The target is thioredoxin.

Target sequence: MATQTAKTDRVVSLDDDDLETVVEDSSVALVEFYTEWCGTCKRMKPVLEALAEDTDATVLTIDIESNLETAIEFGAQSTPTFVLFVDGQPVKQLRGGQNEQALRDLIAQYHD

Starting binder sequence: RRKKFSFKDFLEFFQRFFEQYEKKSDKAEEFAELLDDLVGNDGDDEDIILDEIERILAEKFDSPRFVRLFKKFKEEYRKNNSQ

Backbone model:
């Protein structure tokens, strides 16, 4: 069991400019823009881990301090900001903390 | 082809970021006015404007955290403009 799903069962923290590559490789990807000092982002952490384990979506986090260009591109000047990608395309953007079930429902909506 | 952002986009992003952190609206408004004044003087020397913002953050808003953050944002901006 330990070797069957080593690839995407975990929240992946992006470093630098790899967002396009990762979202293109995923049918559905949920991306959270965060900062280390964001309290709401801290509360989202267990939610994101559950989504990564329980759904087929790739779950990614982006530290704004190290990824300014991407943060500007998506207008992520409030944290958390979530962007859902489907086949590499951004289809939904949400600002602020989100309920786990709301994120699950959103992911399921694009999962056929 | 690289997605780029302007000096103005960079400053607006940092300003809004400061607003989210700084929950007292009078400080956020004061910072916005200072940025507007700096940019309104012209868009001539970006390095001078960047040095002024860093100095204002250190001296007026007493936030070494924001000085450090702004220095990181300057590095990313210069990376974006290295072409």
């Amino acid at each position: 069991m330990a070797t069957q799903t080593a690839k995407t069962d975990r929240v992946v923290s992006l470093d630098d400019d790899d967002l396009e590559t990762v979202v293109e490789d995923s049918s559905v990807a949920l991306v959270e823009f965060y900062t280390e000092w964001c309290g709401t982002c801290k509360r989202m952490k267990p939610v994101l881990e559950a989504l990564a384990e329980d759904t087929d979506a790739t779950v990614l986090t982006i530290d704004i301090e190290s990824n300014l260009e991407t943060a500007i591109e998506f207008g992520a000047q409030s944290t958390p900001t979530f962007v859902l990608f489907v086949d590499g395309q951004p289809v939904k953007q949400l600002r602020g903390g989100q309920n786990e079930q709301a994120l699950r429902d959103l992911i399921a909506q694009y999962h056929d | 082809r690289r997605k780029k952002f302007s000096f103005k986009d960079f400053l607006e992003f940092f300003q809004r970021f400061f607003e989210q952190y700084e929950k007292k609206s009078d400080k956020a408004e004061e910072f916005a006015e200072l940025l507007d004044d700096l940019v309104g003087n012209d868009g001539d020397d970006e390095d001078i404007i960047l040095d002024e913002i860093e100095r204002i953050l250190a001296e007026k808003f007493d936030s070494p955290r924001f000085v450090r953050l702004f220095k990181k944002f300057k590095e990313e901006y210069r990376k974006n403009n290295s072409q």

All structures and outcomes here come from comparing predicted interfaces, not from measurement.

Problem: What do Phe17His and Gln20His, both in binder helix 1, do to the starting baseline?

Solution: The modelled interface is essentially unchanged, so neither edit is kept. His17 gives up the phenylalanine's contacts with target Thr35 and Trp37 but hydrogen-bonds to the backbone of target Gln77, which may compensate. His20 rests on target Ser78, as glutamine does.

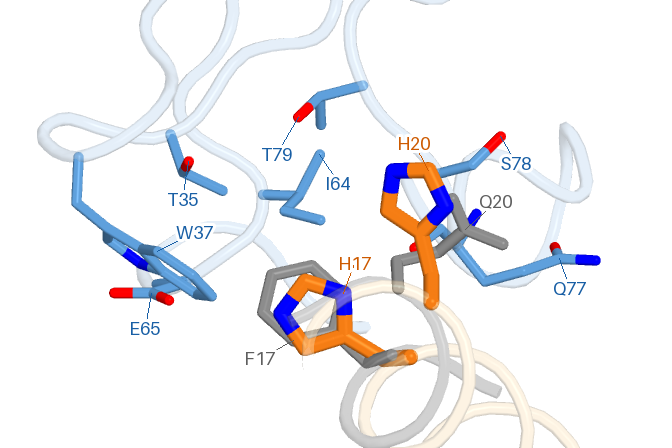
Phe17His and Gln20His near target Trp37, Gln77 and Ser78, with old side chains gray, new ones orange and target residues blue. Each close-up shows one of several predicted models, with close polar atoms joined by dashes; the text goes by what most predictions agree on, which may be fewer bonds.

Problem: How does the baseline respond to Phe13Val in helix 1?

Solution: The modelled interface deteriorates. Phe13 lies across target Ile64, Leu68, Ala71, Ile72, Ala76 and Gln77, whereas the variant has no reliable predicted placement. Valine is probably too small to cover this largely hydrophobic patch, and Phe13 stays.

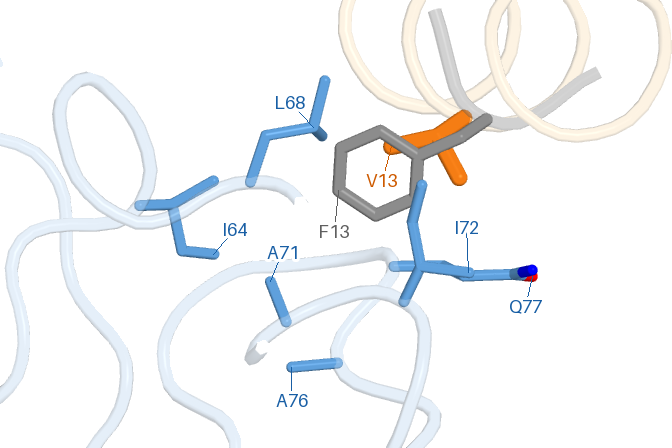
Phe13Val with target Ile64, Leu68, Ala71, Ile72, Ala76 and Gln77.

Problem: What follows from Gln20Asn in helix 1 with Phe73Leu in helix 4?

Solution: The modelled interface improves, and this variant becomes the baseline. Asn20 keeps the contact with target Ser78 and adds a hydrogen bond to the backbone of target Gln77. Leu73 retains target Leu68 but lets go of target Ile64. The shorter amide may be better positioned for bonding, though either edit could account for the gain.

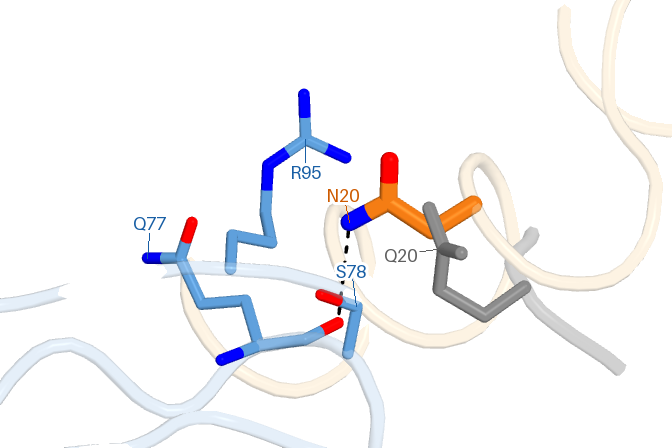
Gln20Asn beside target Gln77, Ser78 and Arg95.

Problem: What is the effect of Phe17Met in helix 1 and Arg65Asn in helix 4?

Solution: The modelled interface holds level, and the baseline stands. Phe17 touches target Trp37, Gln77, Ser78 and Thr79, while methionine keeps only Gln77. Asn65 loses the arginine's contact with target Trp37. Binder neighbours may make up the difference, as Tyr21 hydrogen-bonds to target Thr79 and Leu69 meets target Trp37.

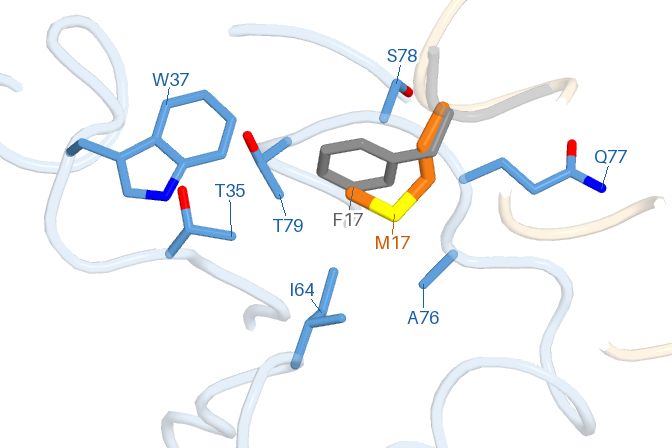
Phe17Met among target Trp37, Gln77, Ser78 and Thr79.

Problem: How does a variant with Asn20Asp in helix 1 and Tyr77Phe in helix 4 fare?

Solution: Its modelled interface deteriorates, so both edits are dropped. Asp20 still touches target Ser78 but loses the bond to the backbone of target Gln77, plausibly because a carboxylate cannot donate a hydrogen bond as an amide can. Binder residue 77 only grazes target Leu68 in either form, making Asn20Asp the likelier cause.

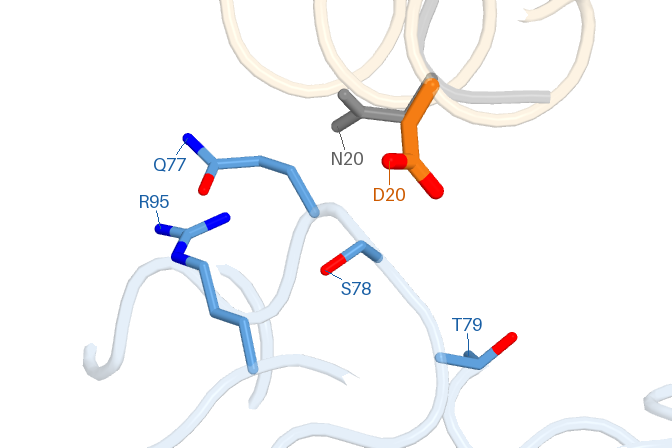
Asn20Asp with target Gln77, Ser78, Thr79 and Arg95.

Problem: What happens with Phe5Pro in the binder's N-terminal loop and Arg16Lys in helix 1?

Solution: Little changes in the modelled interface, and neither edit is adopted. Pro5 loses target Leu68 but remains against target Glu69 and Ile72. Lys16, long and positively charged like arginine, preserves the contact with target Gln77.

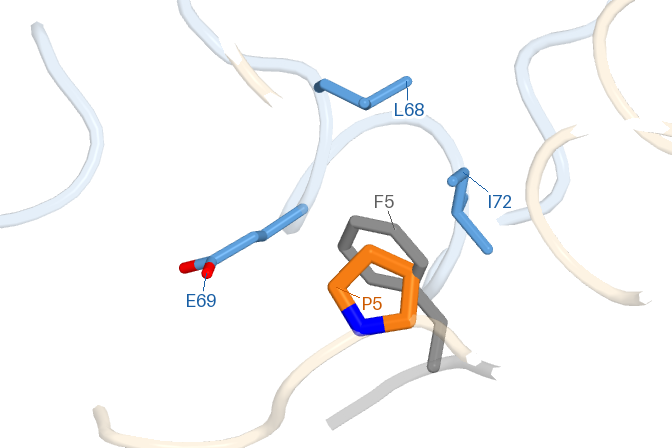
Phe5Pro next to target Leu68, Glu69 and Ile72.

Problem: What comes of Arg1Ser at the binder's N-terminus and Glu76Leu in helix 4?

Solution: The modelled interface improves, and both edits enter the baseline. Residue 1 has no lasting target contact either way. Glu76 lies against target Ser66 and Leu68, and leucine against target Leu68 and Glu69. Replacing an acid beside this greasy, acidic surface probably helps, although the edit is not tested alone. Binder Phe5, Phe10 and Phe66 also gain contacts with target Glu73, Ile72 and Trp37, respectively.

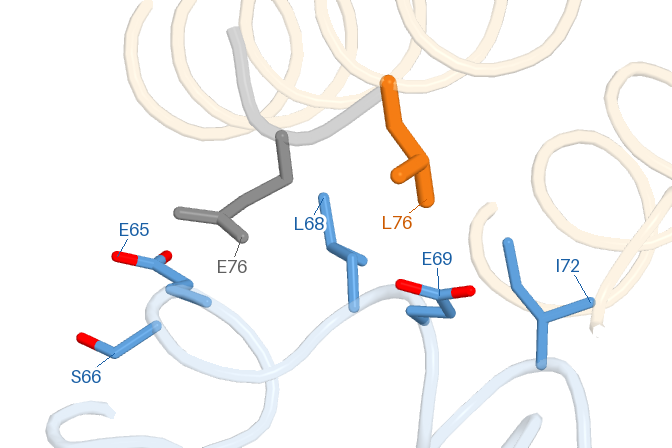
Glu76Leu alongside target Ser66, Leu68 and Glu69.

Problem: How do Phe17Tyr in helix 1 and Lys72Pro in helix 4 compare with the baseline?

Solution: The modelled interface deteriorates sharply, and the variant is discarded. Tyr17 exchanges packing against target Trp37, Ile64, Gln77 and Thr79 for a hydrogen bond to target Glu65. Pro72 touches target Leu68 but loses the lysine's bond to the Glu65 backbone, and binder Arg68 loses its salt bridge to that glutamate. Proline may also distort the helix.

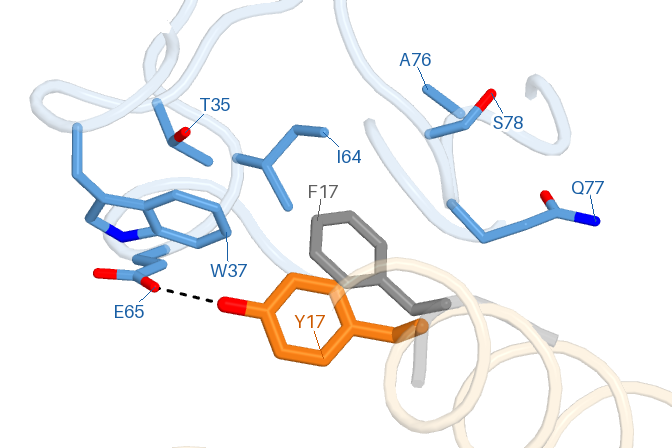
Phe17Tyr near target Trp37, Ile64, Glu65 and Gln77.

Problem: What do Leu69Tyr and Lys72Asp, both in helix 4, bring about?

Solution: A large deterioration of the modelled interface rules the pair out. Leu69 and Lys72 both meet target Glu65 in the baseline, but the variant cannot be placed with confidence. Aspartate may repel that glutamate, and tyrosine may crowd it.

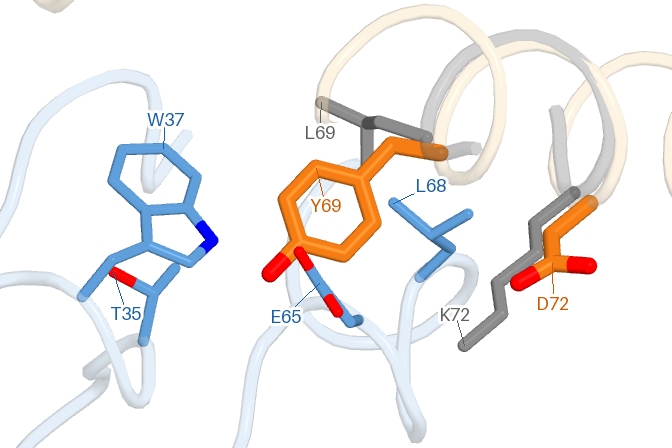
Leu69Tyr and Lys72Asp laid onto the baseline's pose, near target Trp37, Glu65 and Leu68.

Problem: What does Lys3Leu do in the N-terminal loop?

Solution: It leaves the modelled interface about where it was and is not retained. Lysine just brushes target Glu69 and leucine sits more fully against it, but this peripheral contact seems to matter little.

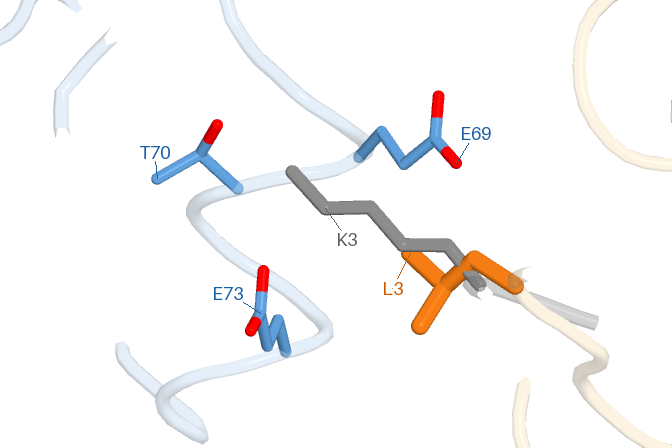
Lys3Leu by target Glu69, Thr70 and Glu73.

Problem: What is the result of Phe5Val in the same loop?

Solution: The modelled interface deteriorates, so Phe5 remains. Valine keeps target Glu69 and Ile72 but misses target Glu73, while binder Phe10 shifts from target Ile72 to Leu68. The ring may help seat this baseline. Proline's earlier tolerance comes from a baseline in which Phe5 does not yet reach target Glu73.

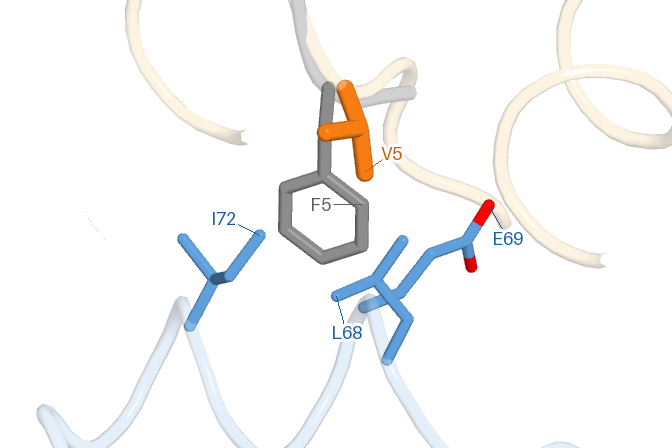
Phe5Val with target Leu68, Glu69 and Ile72, the old binder laid onto the new pose.

Problem: Where do Phe10Ser and Phe17Ser, both in helix 1, leave the design?

Solution: The modelled interface deteriorates greatly, and the edits are set aside. Ser10 loses target Ile72. Ser17 loses target Trp37, Ile64 and Thr79 and scarcely reaches target Gln77. Small polar side chains probably leave hydrophobic surface uncovered, though each edit's share is unknown.

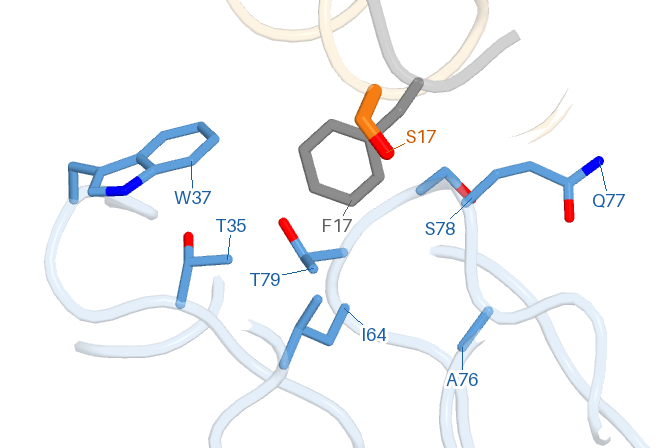
Phe17Ser with target Trp37, Ile64, Gln77 and Thr79.

Problem: How do Leu69Met and Leu73Phe in helix 4 turn out?

Solution: The modelled interface deteriorates, and both leucines stay. Met69 only skims target Trp37 and Glu65, where leucine sits firmly against Glu65. Phe73 reaches target Ile64 as well as Leu68, but binder Phe5, Phe10 and Phe66 lose target Glu73, Ile72 and Trp37, respectively. The larger ring may shift the binder at the expense of those contacts.

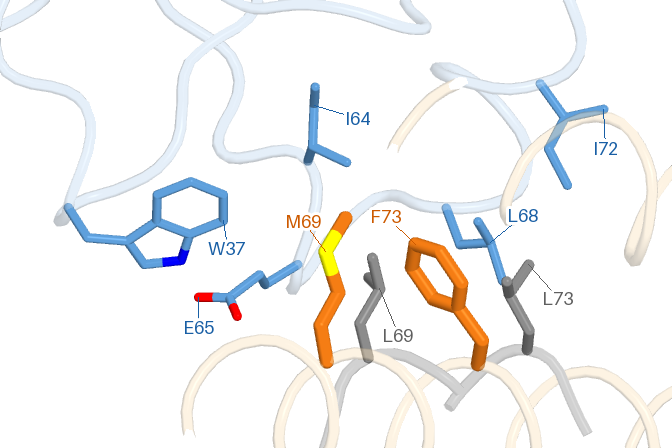
Leu69Met and Leu73Phe near target Trp37, Ile64, Glu65 and Leu68.

Problem: What happens when Phe10Ile in helix 1 accompanies Lys72Val in helix 4?

Solution: Together they make the modelled interface deteriorate, and neither is kept. Ile10 has only marginal contact with target Ile72. Val72 touches target Leu68 in place of the lysine's packing and backbone bond at target Glu65. Both side chains may be too short for their predecessors' roles.

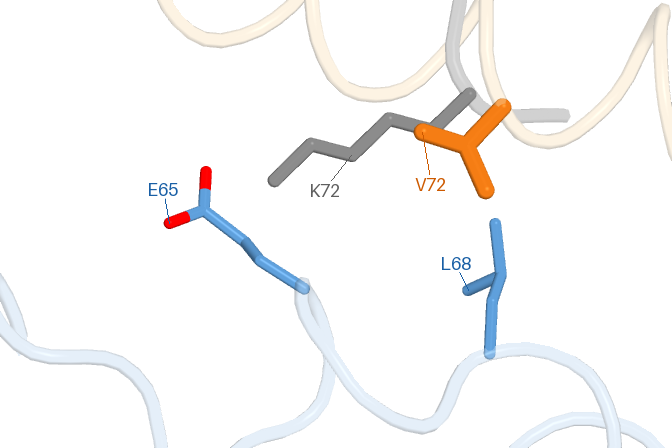
Lys72Val beside target Glu65 and Leu68.

Problem: What does Phe17Tyr do by itself?

Solution: The modelled interface deteriorates, so Phe17 is retained. Tyrosine keeps target Trp37, Ile64 and Gln77, trades target Thr79 for Thr35, and hydrogen-bonds to target Glu65. Binder Tyr21 gains bonds to target Thr79, but binder Arg68 again loses its salt bridge, suggesting that the hydroxyl competes for Glu65. The decline is milder than with Lys72Pro included, implicating the proline in that larger loss.

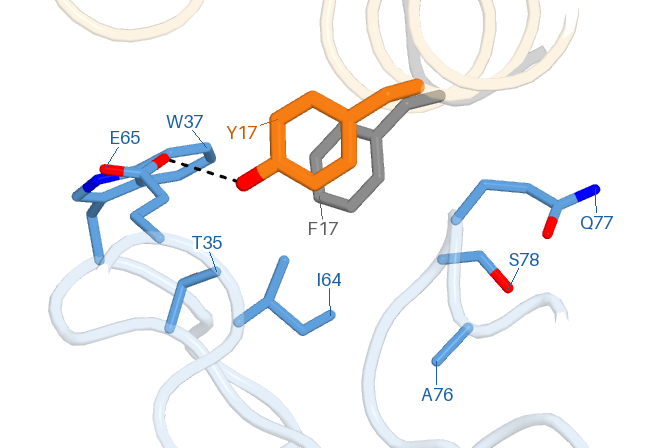
Phe17Tyr with target Thr35, Trp37, Ile64, Glu65 and Gln77.

Problem: How does the baseline take Lys72Leu and Leu73Arg in helix 4?

Solution: The modelled interface deteriorates severely, and the baseline is kept. Lys72 normally bonds to the backbone of target Glu65 and Leu73 covers target Leu68, but no dependable arrangement emerges for the variant. Swapping the charged and hydrophobic positions probably mismatches both.

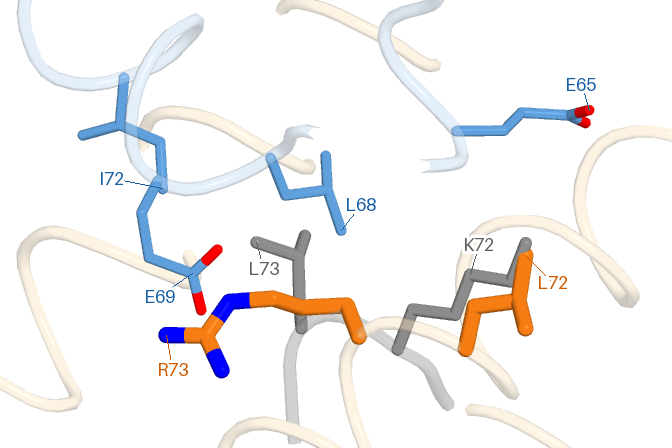
Lys72Leu and Leu73Arg near target Glu65, Leu68, Glu69 and Ile72.

Problem: What is the effect of Phe66Met in helix 4?

Solution: The modelled interface improves, and Met66 joins the baseline. Phenylalanine lies against target Trp37, whereas methionine hardly touches it, so the contacts do not explain the gain.

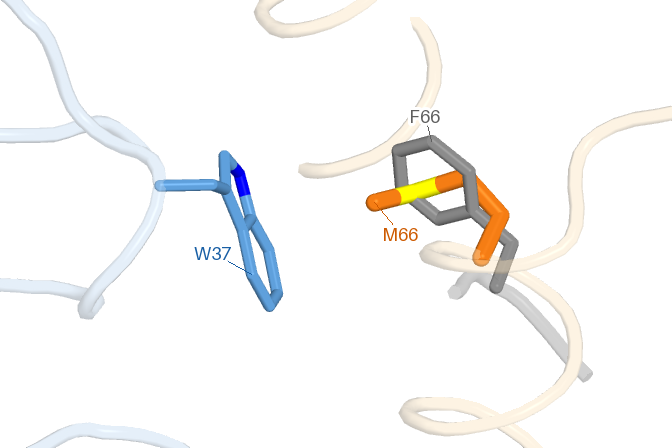
Phe66Met next to target Trp37.

Problem: What follows from Arg2Tyr in the N-terminal loop?

Solution: The modelled interface is much the same, and the edit is not carried forward. Arginine's faint contact with target Glu69 disappears, while binder Leu69 picks up target Leu68. Position 2 appears peripheral.

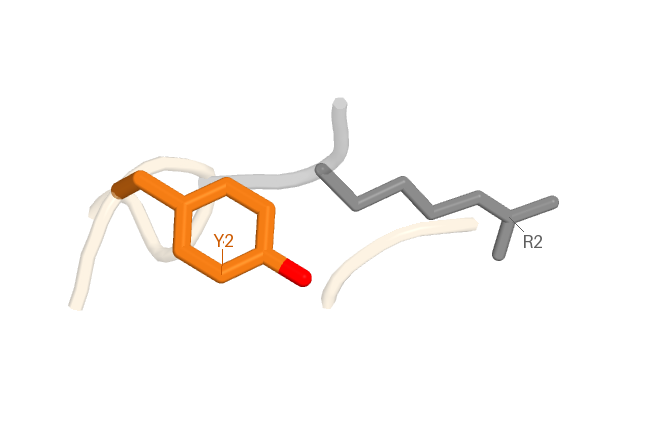
Arg2Tyr, with the old binder laid onto the new pose and no target residue near enough to draw.

Problem: What do Asp9Glu and Arg16Lys do in helix 1?

Solution: They make no clear difference to the modelled interface, so the baseline stands. Both edits preserve charge. Residue 9 stays out of regular contact with the target, and lysine again takes over the arginine's contact with target Gln77.

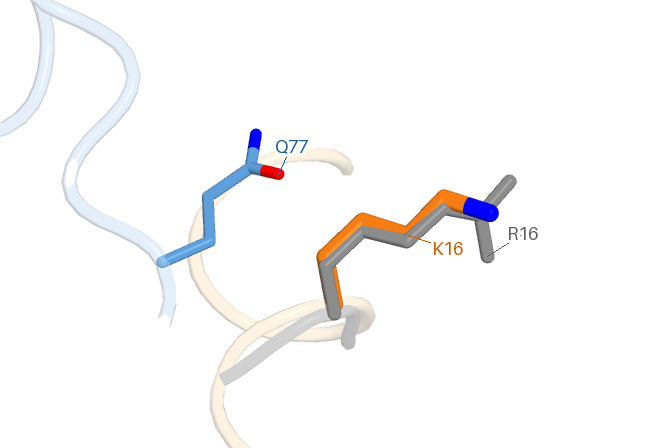
Arg16Lys beside target Gln77.

The best design carries Arg1Ser, Gln20Asn, Phe66Met, Phe73Leu and Glu76Leu. Its modelled interface is confidently predicted and greatly improved over the start.

Final binder sequence: SRKKFSFKDFLEFFQRFFENYEKKSDKAEEFAELLDDLVGNDGDDEDIILDEIERILAEKFDSPRMVRLFKKLKELYRKNNSQ

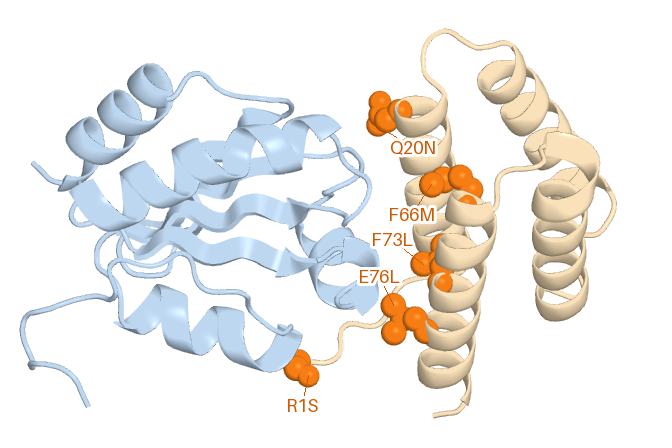
The final complex, with the target pale blue, the binder pale orange and side chains that differ from the start as orange spheres.

The predictions favor broad hydrophobic cover around target Ile72, supplied by binder Phe5, Phe10 and Phe13. Binder Phe17 bridges target Trp37, Ile64, Gln77 and Thr79. Histidine and methionine are tolerated there in paired edits, but tyrosine is disfavored. Over target Leu68, the preferred designs use leucines at binder positions 73 and 76, and near target Trp37 they use methionine at binder position 66.

The favored polar contacts are a neutral amide at binder position 20, bonding to the backbone of target Gln77, and positive charges from binder Arg68 and Lys72 at target Glu65. Every variant replacing Lys72 fares worse, though always with another edit present. Binder positions 2, 3 and 9 appear permissive, and position 16 accepts arginine or lysine. The predictions caution against small replacements for the helix 1 phenylalanines, acids at binder positions 20 and 72, proline within helix 4, and new contacts that cost the salt bridge to target Glu65.